# Side-chain swaps in a nanobody against a LysR-type helix-turn-helix domain

The starting design is a 116-residue nanobody, modelled against an HTH lysR-type domain-containing protein from Actinomycetes. The target sequence may be just one domain of that protein.

Target: MSLTALRVFRAVAEQGTFTTAAASLGYTQSAVSRQIAAIERVAGAELLERRRDGVRLTAAGRVVMRCAAVVLDEIDATARELSGLPGEAGTVRLG

Starting nanobody: EVKLVESGGGLVQPGGSLRLSCAASGSISRFLYMGWYRQTPGKQRDLVADIVPGGNANYGDSVKGRFTISRDNTKNTVYLQMNSLKPEDTAVYYCYGDTYRFQQYWGQGTQVTVSS

Predicted structure:
């Protein structure tokens, strides 16, 4: 399960459509769909239920969403701490 | 300690409108879902609407198209605009929040009565 897949999943779940998540992340819709398929394969369950008016989290999706929030917040906090060190030279790549 | 503080209930005629508000106070808990349930005597609490921080909202079938939920993440506050109210909407409305850590908080409930 990659950090990229977690970020894509959170964006889709929070924004409600694959299109808006793709735009916000700078990905194509097909890249978003592939990342969602990958995380659902690892989870062994569907995490999103597609509906006429967007997407909703399944029960398994709520479990993964909690994990994504915790993990991504810790990674982002670590990146910020690294950027504050003397001699920091560039962007921290996490994912 | 997190507390949910509700306001905006009351008596209204059929076809009227009410706006409910609920503010979380006392902590910096991150809510995944904030929303509203309602309960009539002798029945279980039913989902009215919930919403995640990014704005993705879900509605119970009986209120879809008439009610609108929104949230202000900086104030940890959720709102429910209720339009085209019917006698069947009469219930106690409970604010709820569900954190990313599976902690659920409930308000005390506010009565909404729709009657001629």
């Amino acid at each position: 399960m990659s950090l990229t897949a977690l970020r894509v999943f959170r964006a889709v779940a929070e924004q409600g459509t694959f299109t808006t998540a793709a735009a916000s992340l700078g990905y194509t819709q097909s890249a978003v769909s592939r990342q969602i398929a990958a995380i659902e394969r690892v989870a062994g369950a569907e995490l999103l239920e597609r509906r006429r008016d967007g997407v909703r989290l399944t029960a398994a999706g709520r479990v993964v969403m909690r994990c994504a929030a915790v993990v991504l917040d810790e990674i982002d906090a670590t990146a910020r701490e690294l950027s504050g060190l003397p001699g920091e030279a560039g962007t921290v790549r996490l994912g | 300690e997190v507390k949910l503080v509700e306001s905006g209930g009351g008596l209204v005629q059929p076809g009227g409108s009410l706006r409910l508000s609920c503010a979380a106070s006392g902590s910096i808990s991150r809510f995944l879902y904030m929303g509203w349930y309602r309960q009539t005597p002798g029945k279980q609490r039913d989902l009215v609407a919930d919403i995640v921080p990014g704005g993705n909202a879900n509605y119970g079938d009986s209120v879809k198209g008439r009610f609108t939920i929104s949230r202000d993440n900086t104030k940890n506050t959720v709102y429910l605009q209720m339009n085209s109210l019917k006698p069947e909407d009469t219930a106690v409305y409970y604010c709820y929040g569900d954190t990313y850590r599976f902690q659920q908080y409930w308000g005390q409930g506010t009565q909404v009565t729709v009657s001629s």

Numbering runs sequentially along each chain, without an antibody scheme. In CDR1, Arg30 forms a salt bridge with target Asp73, Leu32 rests on target Met65, and Tyr33 lies against target Leu57 and Arg62. Val52 and Asn56 of CDR2 meet the target around Glu14, while framework Lys64 pairs with target Asp53. CDR3 addresses a target helix: its Asp98 pairs with Arg62, its Tyr100 covers Met65, Arg66 and Ala69, and its Phe102 touches Val63.

Nothing here is measured in a lab: all structures are computed, and each effect is called from a prediction of the interface. Every mutant is built on and compared with the reference, meaning the best design so far.

## 1. Y33W

Y33W makes no real predicted difference. Tyr33 in CDR1 touches target Leu57 and Arg62, whereas tryptophan touches Arg62 and Met65 in a shifted pose. Binder Asp50 picks up the salt bridge to target Arg62, Asp98 moves over to target Arg66, and Tyr100 loses two helix contacts. The larger ring apparently trades one arrangement for an equivalent one, and the reference stays.

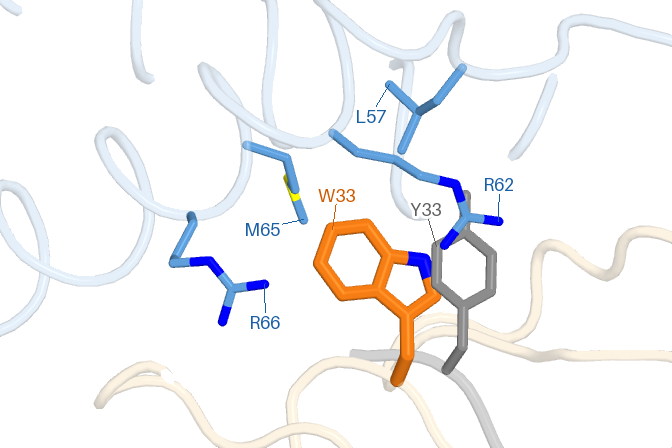
Y33W near target Leu57, Arg62, Met65 and Arg66, with the old side chain gray, the new one orange and target residues blue. The close-ups each come from a single predicted structure, whose polar contacts are dashed; the text counts only contacts that most of the models share.

## 2. Y33W and G55R

Combining Y33W with G55R gives a predicted loss. The mutant has no reliable placement, so its contacts cannot be read. Since Y33W alone is neutral, suspicion falls on the CDR2 swap. Binder Gly55 only grazes target Glu14, and although arginine could in principle pair with that acid, the loop may need glycine's small size or backbone freedom.

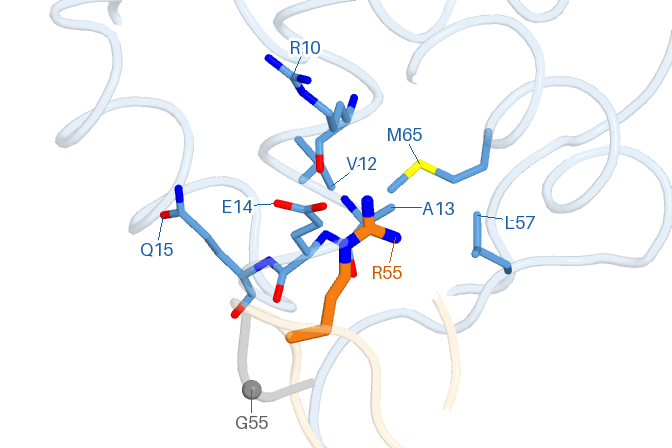
G55R laid onto the reference pose, near target Arg10, Ala13, Glu14 and Gln15.

## 3. L32N

L32N comes out as a predicted loss, with no dependable pose. Leu32 in CDR1 makes a hydrophobic contact with target Met65. Asparagine is similar in size but polar, and its amide probably gets little in return for giving up water there.

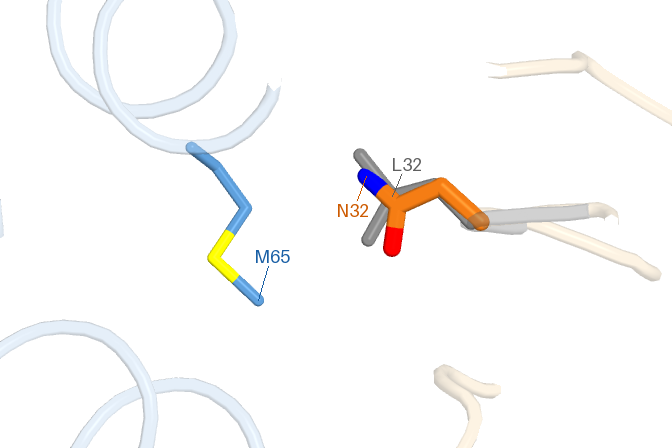
L32N laid onto the reference pose, beside target Met65.

## 4. Y33M and G55R

Y33M with G55R also registers a predicted loss, and the complex is left uncertain. Methionine replaces the ring lying against target Leu57 and Arg62 with a flexible chain, while arginine again replaces the glycine near target Glu14. Both mutants carrying G55R fare poorly, so methionine cannot be judged separately.

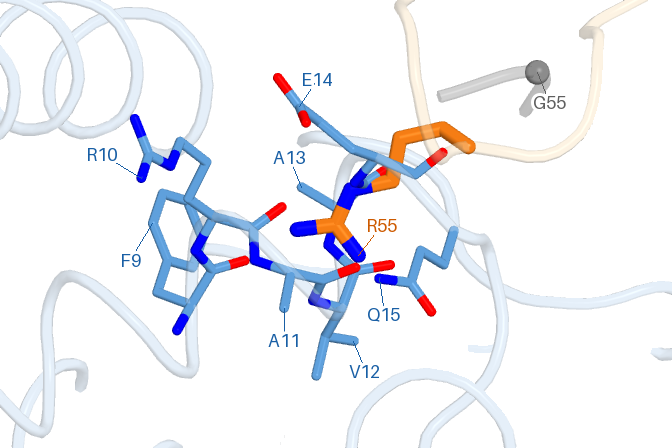
G55R laid onto the reference pose, near target Phe9, Arg10, Ala13 and Glu14.

## 5. Y33A

For Y33A alone, the result is a predicted loss without a trustworthy pose. Alanine removes the ring that reaches target Leu57 and Arg62. Given that tryptophan is tolerated, this CDR1 position seems to need a substantial surface to lay against the target.

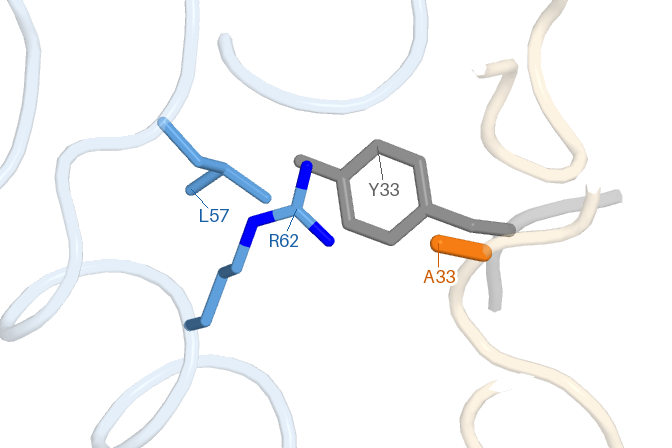
Y33A with target Leu57 and Arg62.

## 6. P53A

P53A brings a predicted gain and becomes the reference. Both proline and alanine at this CDR2 position only brush target Glu14, but the pose shifts. Binder Gly54 gains a backbone-to-backbone hydrogen bond with Glu14, Leu32 moves from target Met65 to Glu14, and Tyr100 reaches target Arg10. In exchange, Tyr33 leaves target Arg62 and Asn56 loses its bond to the backbone of target Ala13. Removing proline's constraint may let the loop settle differently, so the benefit looks indirect.

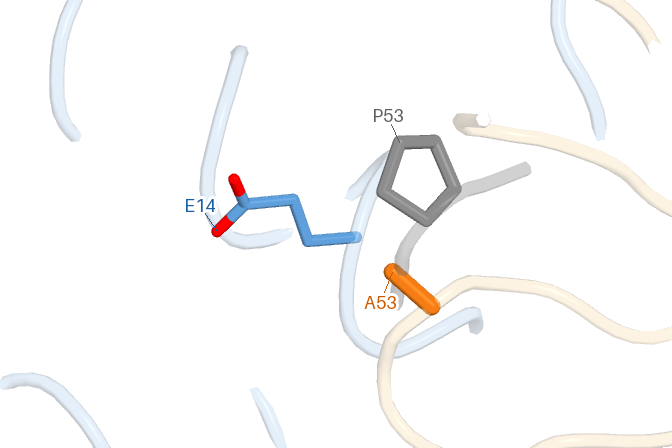
P53A beside target Glu14.

## 7. D50E

With D50E, the prediction is essentially unchanged, and the swap is not kept. In the current pose, Asp50 in CDR2 forms a salt bridge with target Arg56, and glutamate preserves it. Binder Arg101 loses a contact with target Val70, at no evident cost. Either acid seems able to reach the flexible arginine.

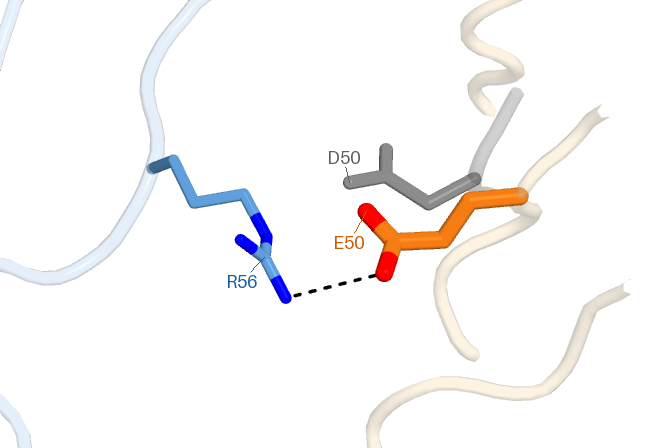
D50E with target Arg56.

## 8. D98L

D98L causes a large predicted loss, and no convincing complex emerges. Asp98 in CDR3 forms a salt bridge with target Arg62. Leucine has a similar branched shape but no charge, so it probably leaves the arginine without a partner. This single swap is good evidence for wanting an acid here.

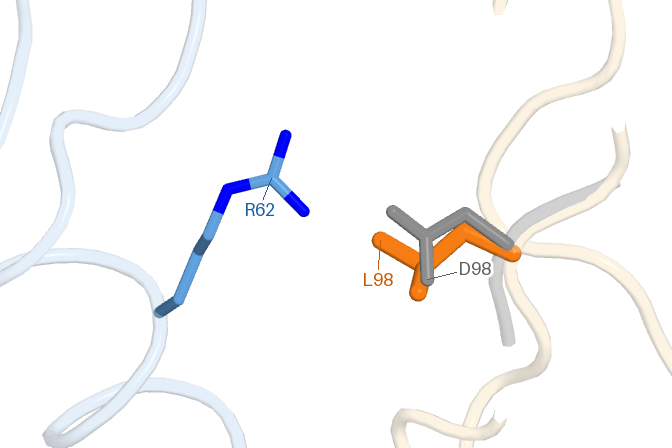
D98L laid onto the reference pose, next to target Arg62.

## 9. Y59V

Y59V yields neither a predicted gain nor a loss, leaving the reference in place. Tyr59 in CDR2 has only marginal contact with target Asp53, as does valine. A ring this peripheral apparently contributes little.

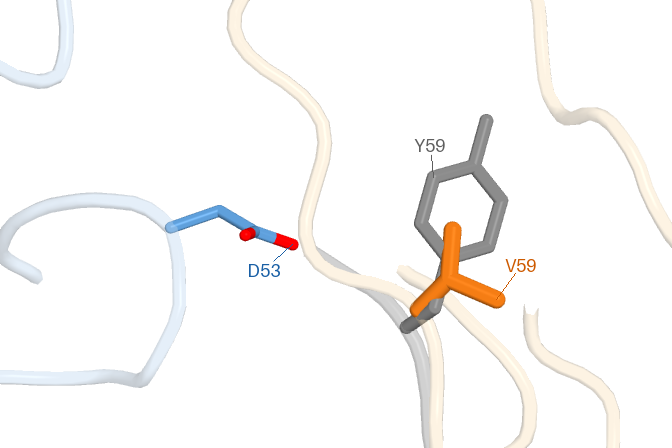
Y59V near target Asp53.

## 10. D50S and Y100W

Together, D50S and Y100W produce a large predicted loss and an unresolved pose. Serine gives up the salt bridge to target Arg56. Tyr100 in CDR3 now lies against target Arg10 and Glu14 and hydrogen-bonds to the latter, while tryptophan is bulkier and lacks its hydroxyl. Either swap could be responsible.

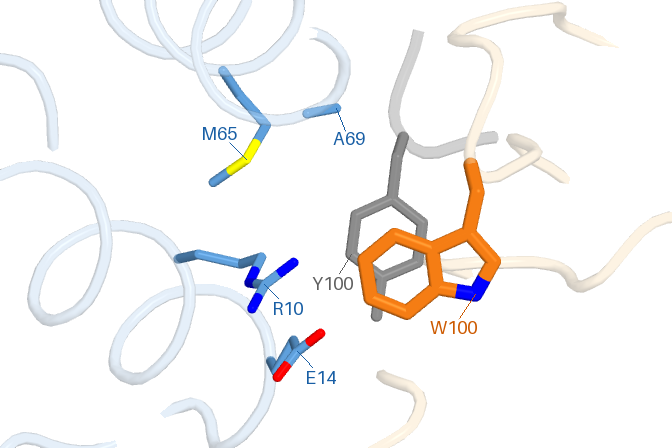
Y100W laid onto the reference pose, among target Arg10, Glu14, Met65 and Ala69.

## 11. L32V and Y33F

The pair L32V and Y33F leads to a large predicted loss, with no credible placement. In the reference, Leu32 contacts target Ala13 and Glu14, and Tyr33 rests on target Arg56 while hydrogen-bonding to the backbone of target Leu57. Valine shortens the first side chain and phenylalanine strips the hydroxyl from the second. Both look conservative, yet each may remove something this pose uses.

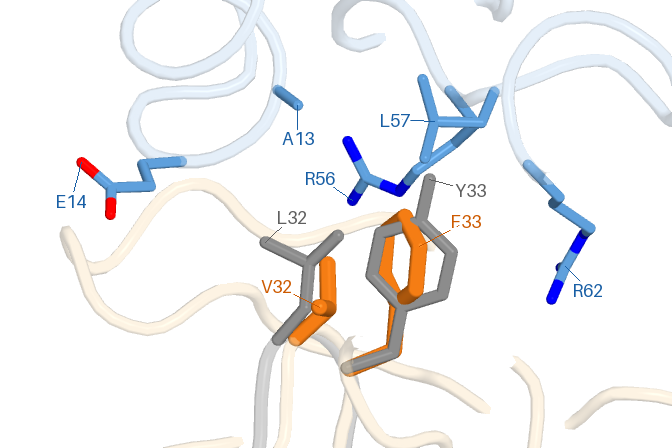
L32V and Y33F laid onto the reference pose, near target Ala13, Glu14, Arg56 and Leu57.

## 12. A57S and F102W

A57S plus F102W delivers a large predicted gain, and both enter the reference. Binder position 57 in CDR2 only skims target Asp53 and Arg56, as alanine or serine. In CDR3, Phe102 touches target Leu57, Arg62 and Met65, whereas tryptophan settles against Arg62 and Val63. Binder Leu32 also gains contact with target Leu57. The broad indole may suit the arginine and valine well, but serine's share is not separated out.

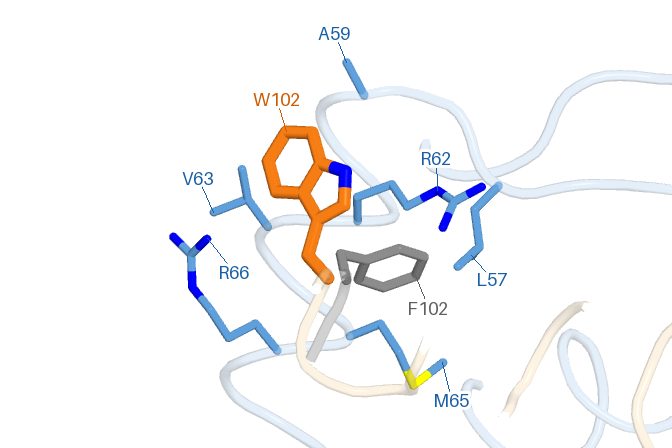
F102W among target Leu57, Arg62, Val63 and Met65.

## 13. G54K and Y100W

A large predicted loss follows from G54K with Y100W, and the pose becomes unreliable. Binder Gly54 shares a backbone hydrogen bond with target Glu14, and lysine could disturb that close approach despite its complementary charge. Tyr100 fits against target Arg10, Glu14 and Met65, where tryptophan may be too large. Both Y100W mutants do badly, though each carries another plausible cause.

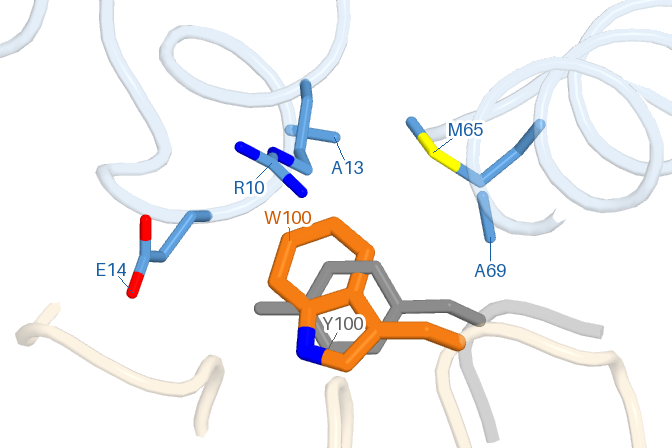
Y100W with target Arg10, Ala13, Glu14 and Met65.

## 14. L32Y

On its own, L32Y gives a large predicted loss. Leu32 touches target Ala13, Glu14 and Leu57, but tyrosine keeps only Leu57. Binder Tyr33 also loses its hydrogen bond to the Leu57 backbone, and Tyr100 comes off target Met65. A new contact between Trp102 and target Arg66 does not compensate. The ring seems to fit poorly in leucine's space and unsettle its neighbours.

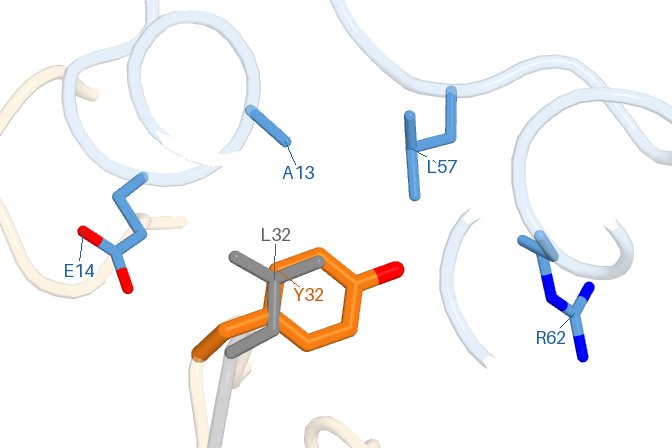
L32Y among target Ala13, Glu14, Leu57 and Arg62.

## 15. N56H and Y100E

N56H and Y100E together amount to a large predicted loss. In CDR2, histidine retains asparagine's contact with target Gly16 and hydrogen bonds to target Arg56, and adds target Thr17, but drops the bond to the backbone of target Asp53. Glu100 still touches target Arg10 and Met65, yet puts a negative charge beside Glu14, where tyrosine makes a hydrogen bond. The binder's Lys64 salt bridge and its Leu32 contact with target Leu57 also disappear. Repulsion is a likely contributor, although neither swap is isolated.

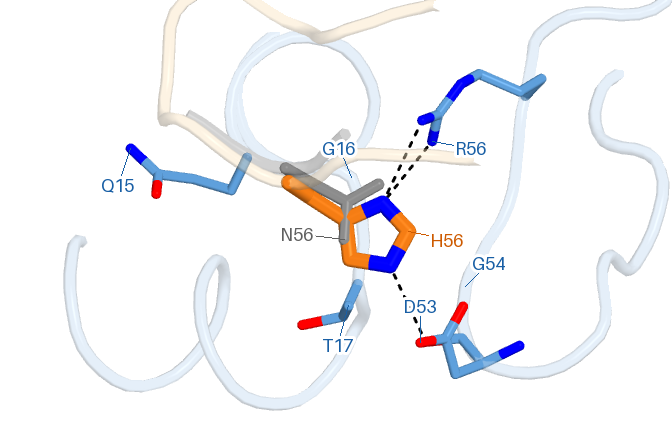
N56H near target Gly16, Thr17, Asp53 and Arg56.

## 16. A53P and D98E

A53P with D98E earns a predicted gain, making this mutant the reference. The restored proline now sits firmly against target Glu14. Glu98 keeps the salt bridge to target Arg62 and also packs against it, plausibly thanks to its extra methylene. Binder Arg30 gains a salt bridge with Glu14, and Tyr100 a backbone hydrogen bond with target Arg66. The credit cannot be divided, but alanine at binder position 53 is evidently dispensable in this setting.

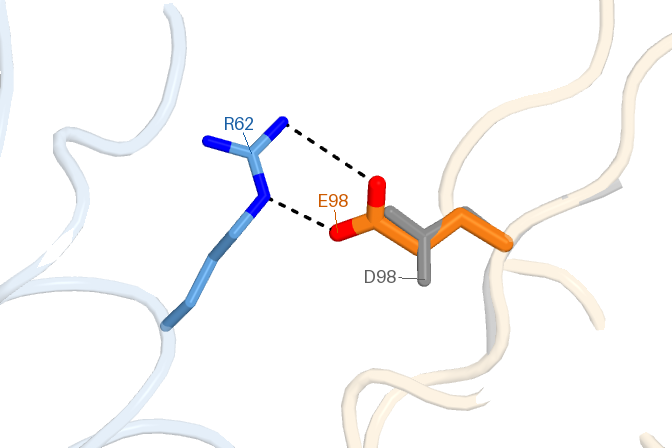
D98E with target Arg62.

## 17. Y33K and Y100H

Swapping in Y33K and Y100H results in a large predicted loss, with no believable pose. Lysine replaces the ring against target Arg56 and Leu57, and would bring positive charge near that arginine. Histidine is shorter than Tyr100 and may be unable to span target Arg10, Glu14 and Met65 while keeping the Glu14 hydrogen bond. The damage could come from either or both.

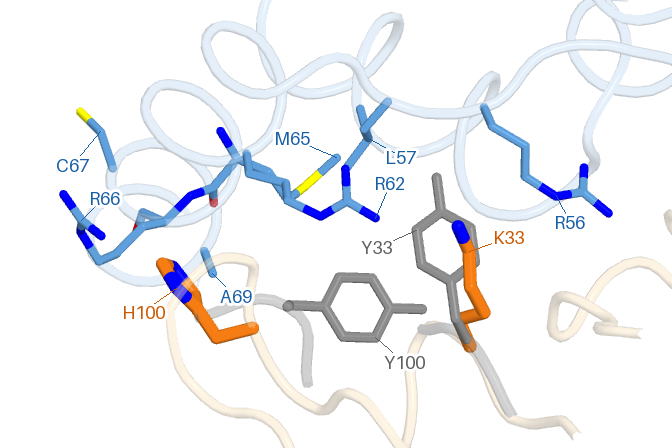
Y33K and Y100H laid onto the reference pose, near target Arg56, Leu57, Arg62 and Met65.

## 18. R101G and W102F

R101G with W102F shows a predicted loss, so neither is kept. Arg101 in CDR3 lies against target Val70 and forms a salt bridge with target Asp73, while glycine merely grazes target Arg66. Phe102 holds on to target Arg62 but loses Val63. Binder Tyr100 gains target Ala69 and gives up its backbone bond with Arg66. Both swaps thin the contact along this helix, which probably explains the decline.

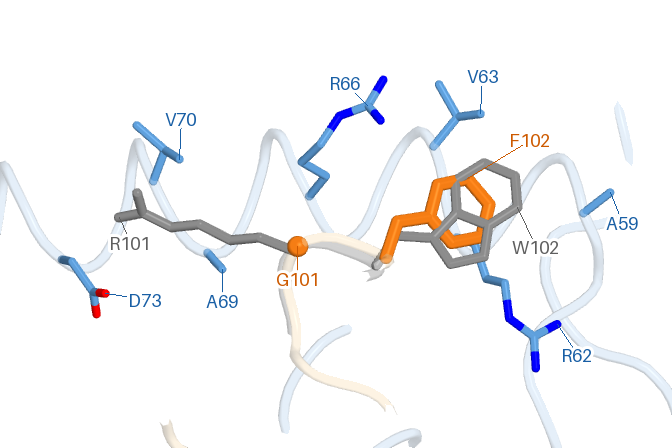
R101G and W102F along target Arg62, Val63, Arg66, Val70 and Asp73.

## The best design and what the target wants

The best design is mutant 16, which differs from the start by A57S, D98E and F102W. It represents a large predicted gain overall, and its interface is modelled with confidence.

Final nanobody: EVKLVESGGGLVQPGGSLRLSCAASGSISRFLYMGWYRQTPGKQRDLVADIVPGGNSNYGDSVKGRFTISRDNTKNTVYLQMNSLKPEDTAVYYCYGETYRWQQYWGQGTQVTVSS

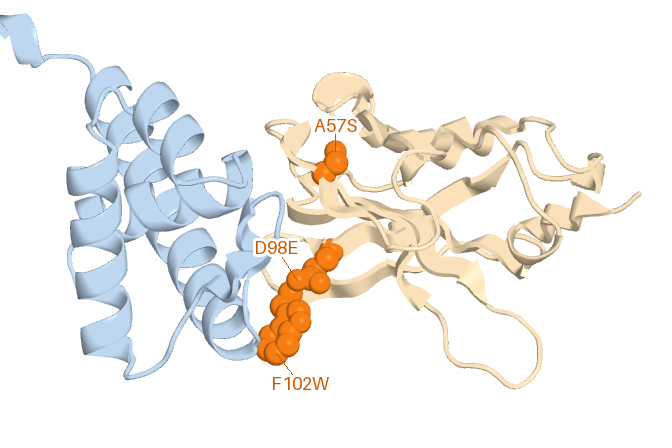
The whole final complex, with the target pale blue, the binder pale orange and side chains that differ from the start as orange spheres.

Along the target helix from Arg62 to Asp73, the predictions favor an acid at binder position 98 to pair with Arg62. They also favor tryptophan at 102 against Arg62 and Val63, and arginine at 101 reaching Val70 and Asp73, though the evidence for those two comes from paired swaps.

Around target Glu14, they favor a medium-sized hydrophobic leucine at binder position 32, glycines at 54 and 55, and a tyrosine at 100 that hydrogen-bonds to the acid. At target Arg56 and Leu57, the preferred arrangement has a large aromatic at binder position 33, with tyrosine bonding to the backbone, an acid of either length at 50, and the hydrogen bonds of Asn56. Binder position 59 looks tolerant, and the choice at 53 seems to depend on context.

The clearest things to avoid are leucine in place of the acid at binder position 98, a polar or bulky residue at 32, and cutting 33 down to alanine. Paired swaps add a weaker warning against replacing Tyr100, especially with an acid beside target Glu14, and against long basic side chains in place of the glycines at 54 and 55. Whether any of these designs really binds remains to be tested.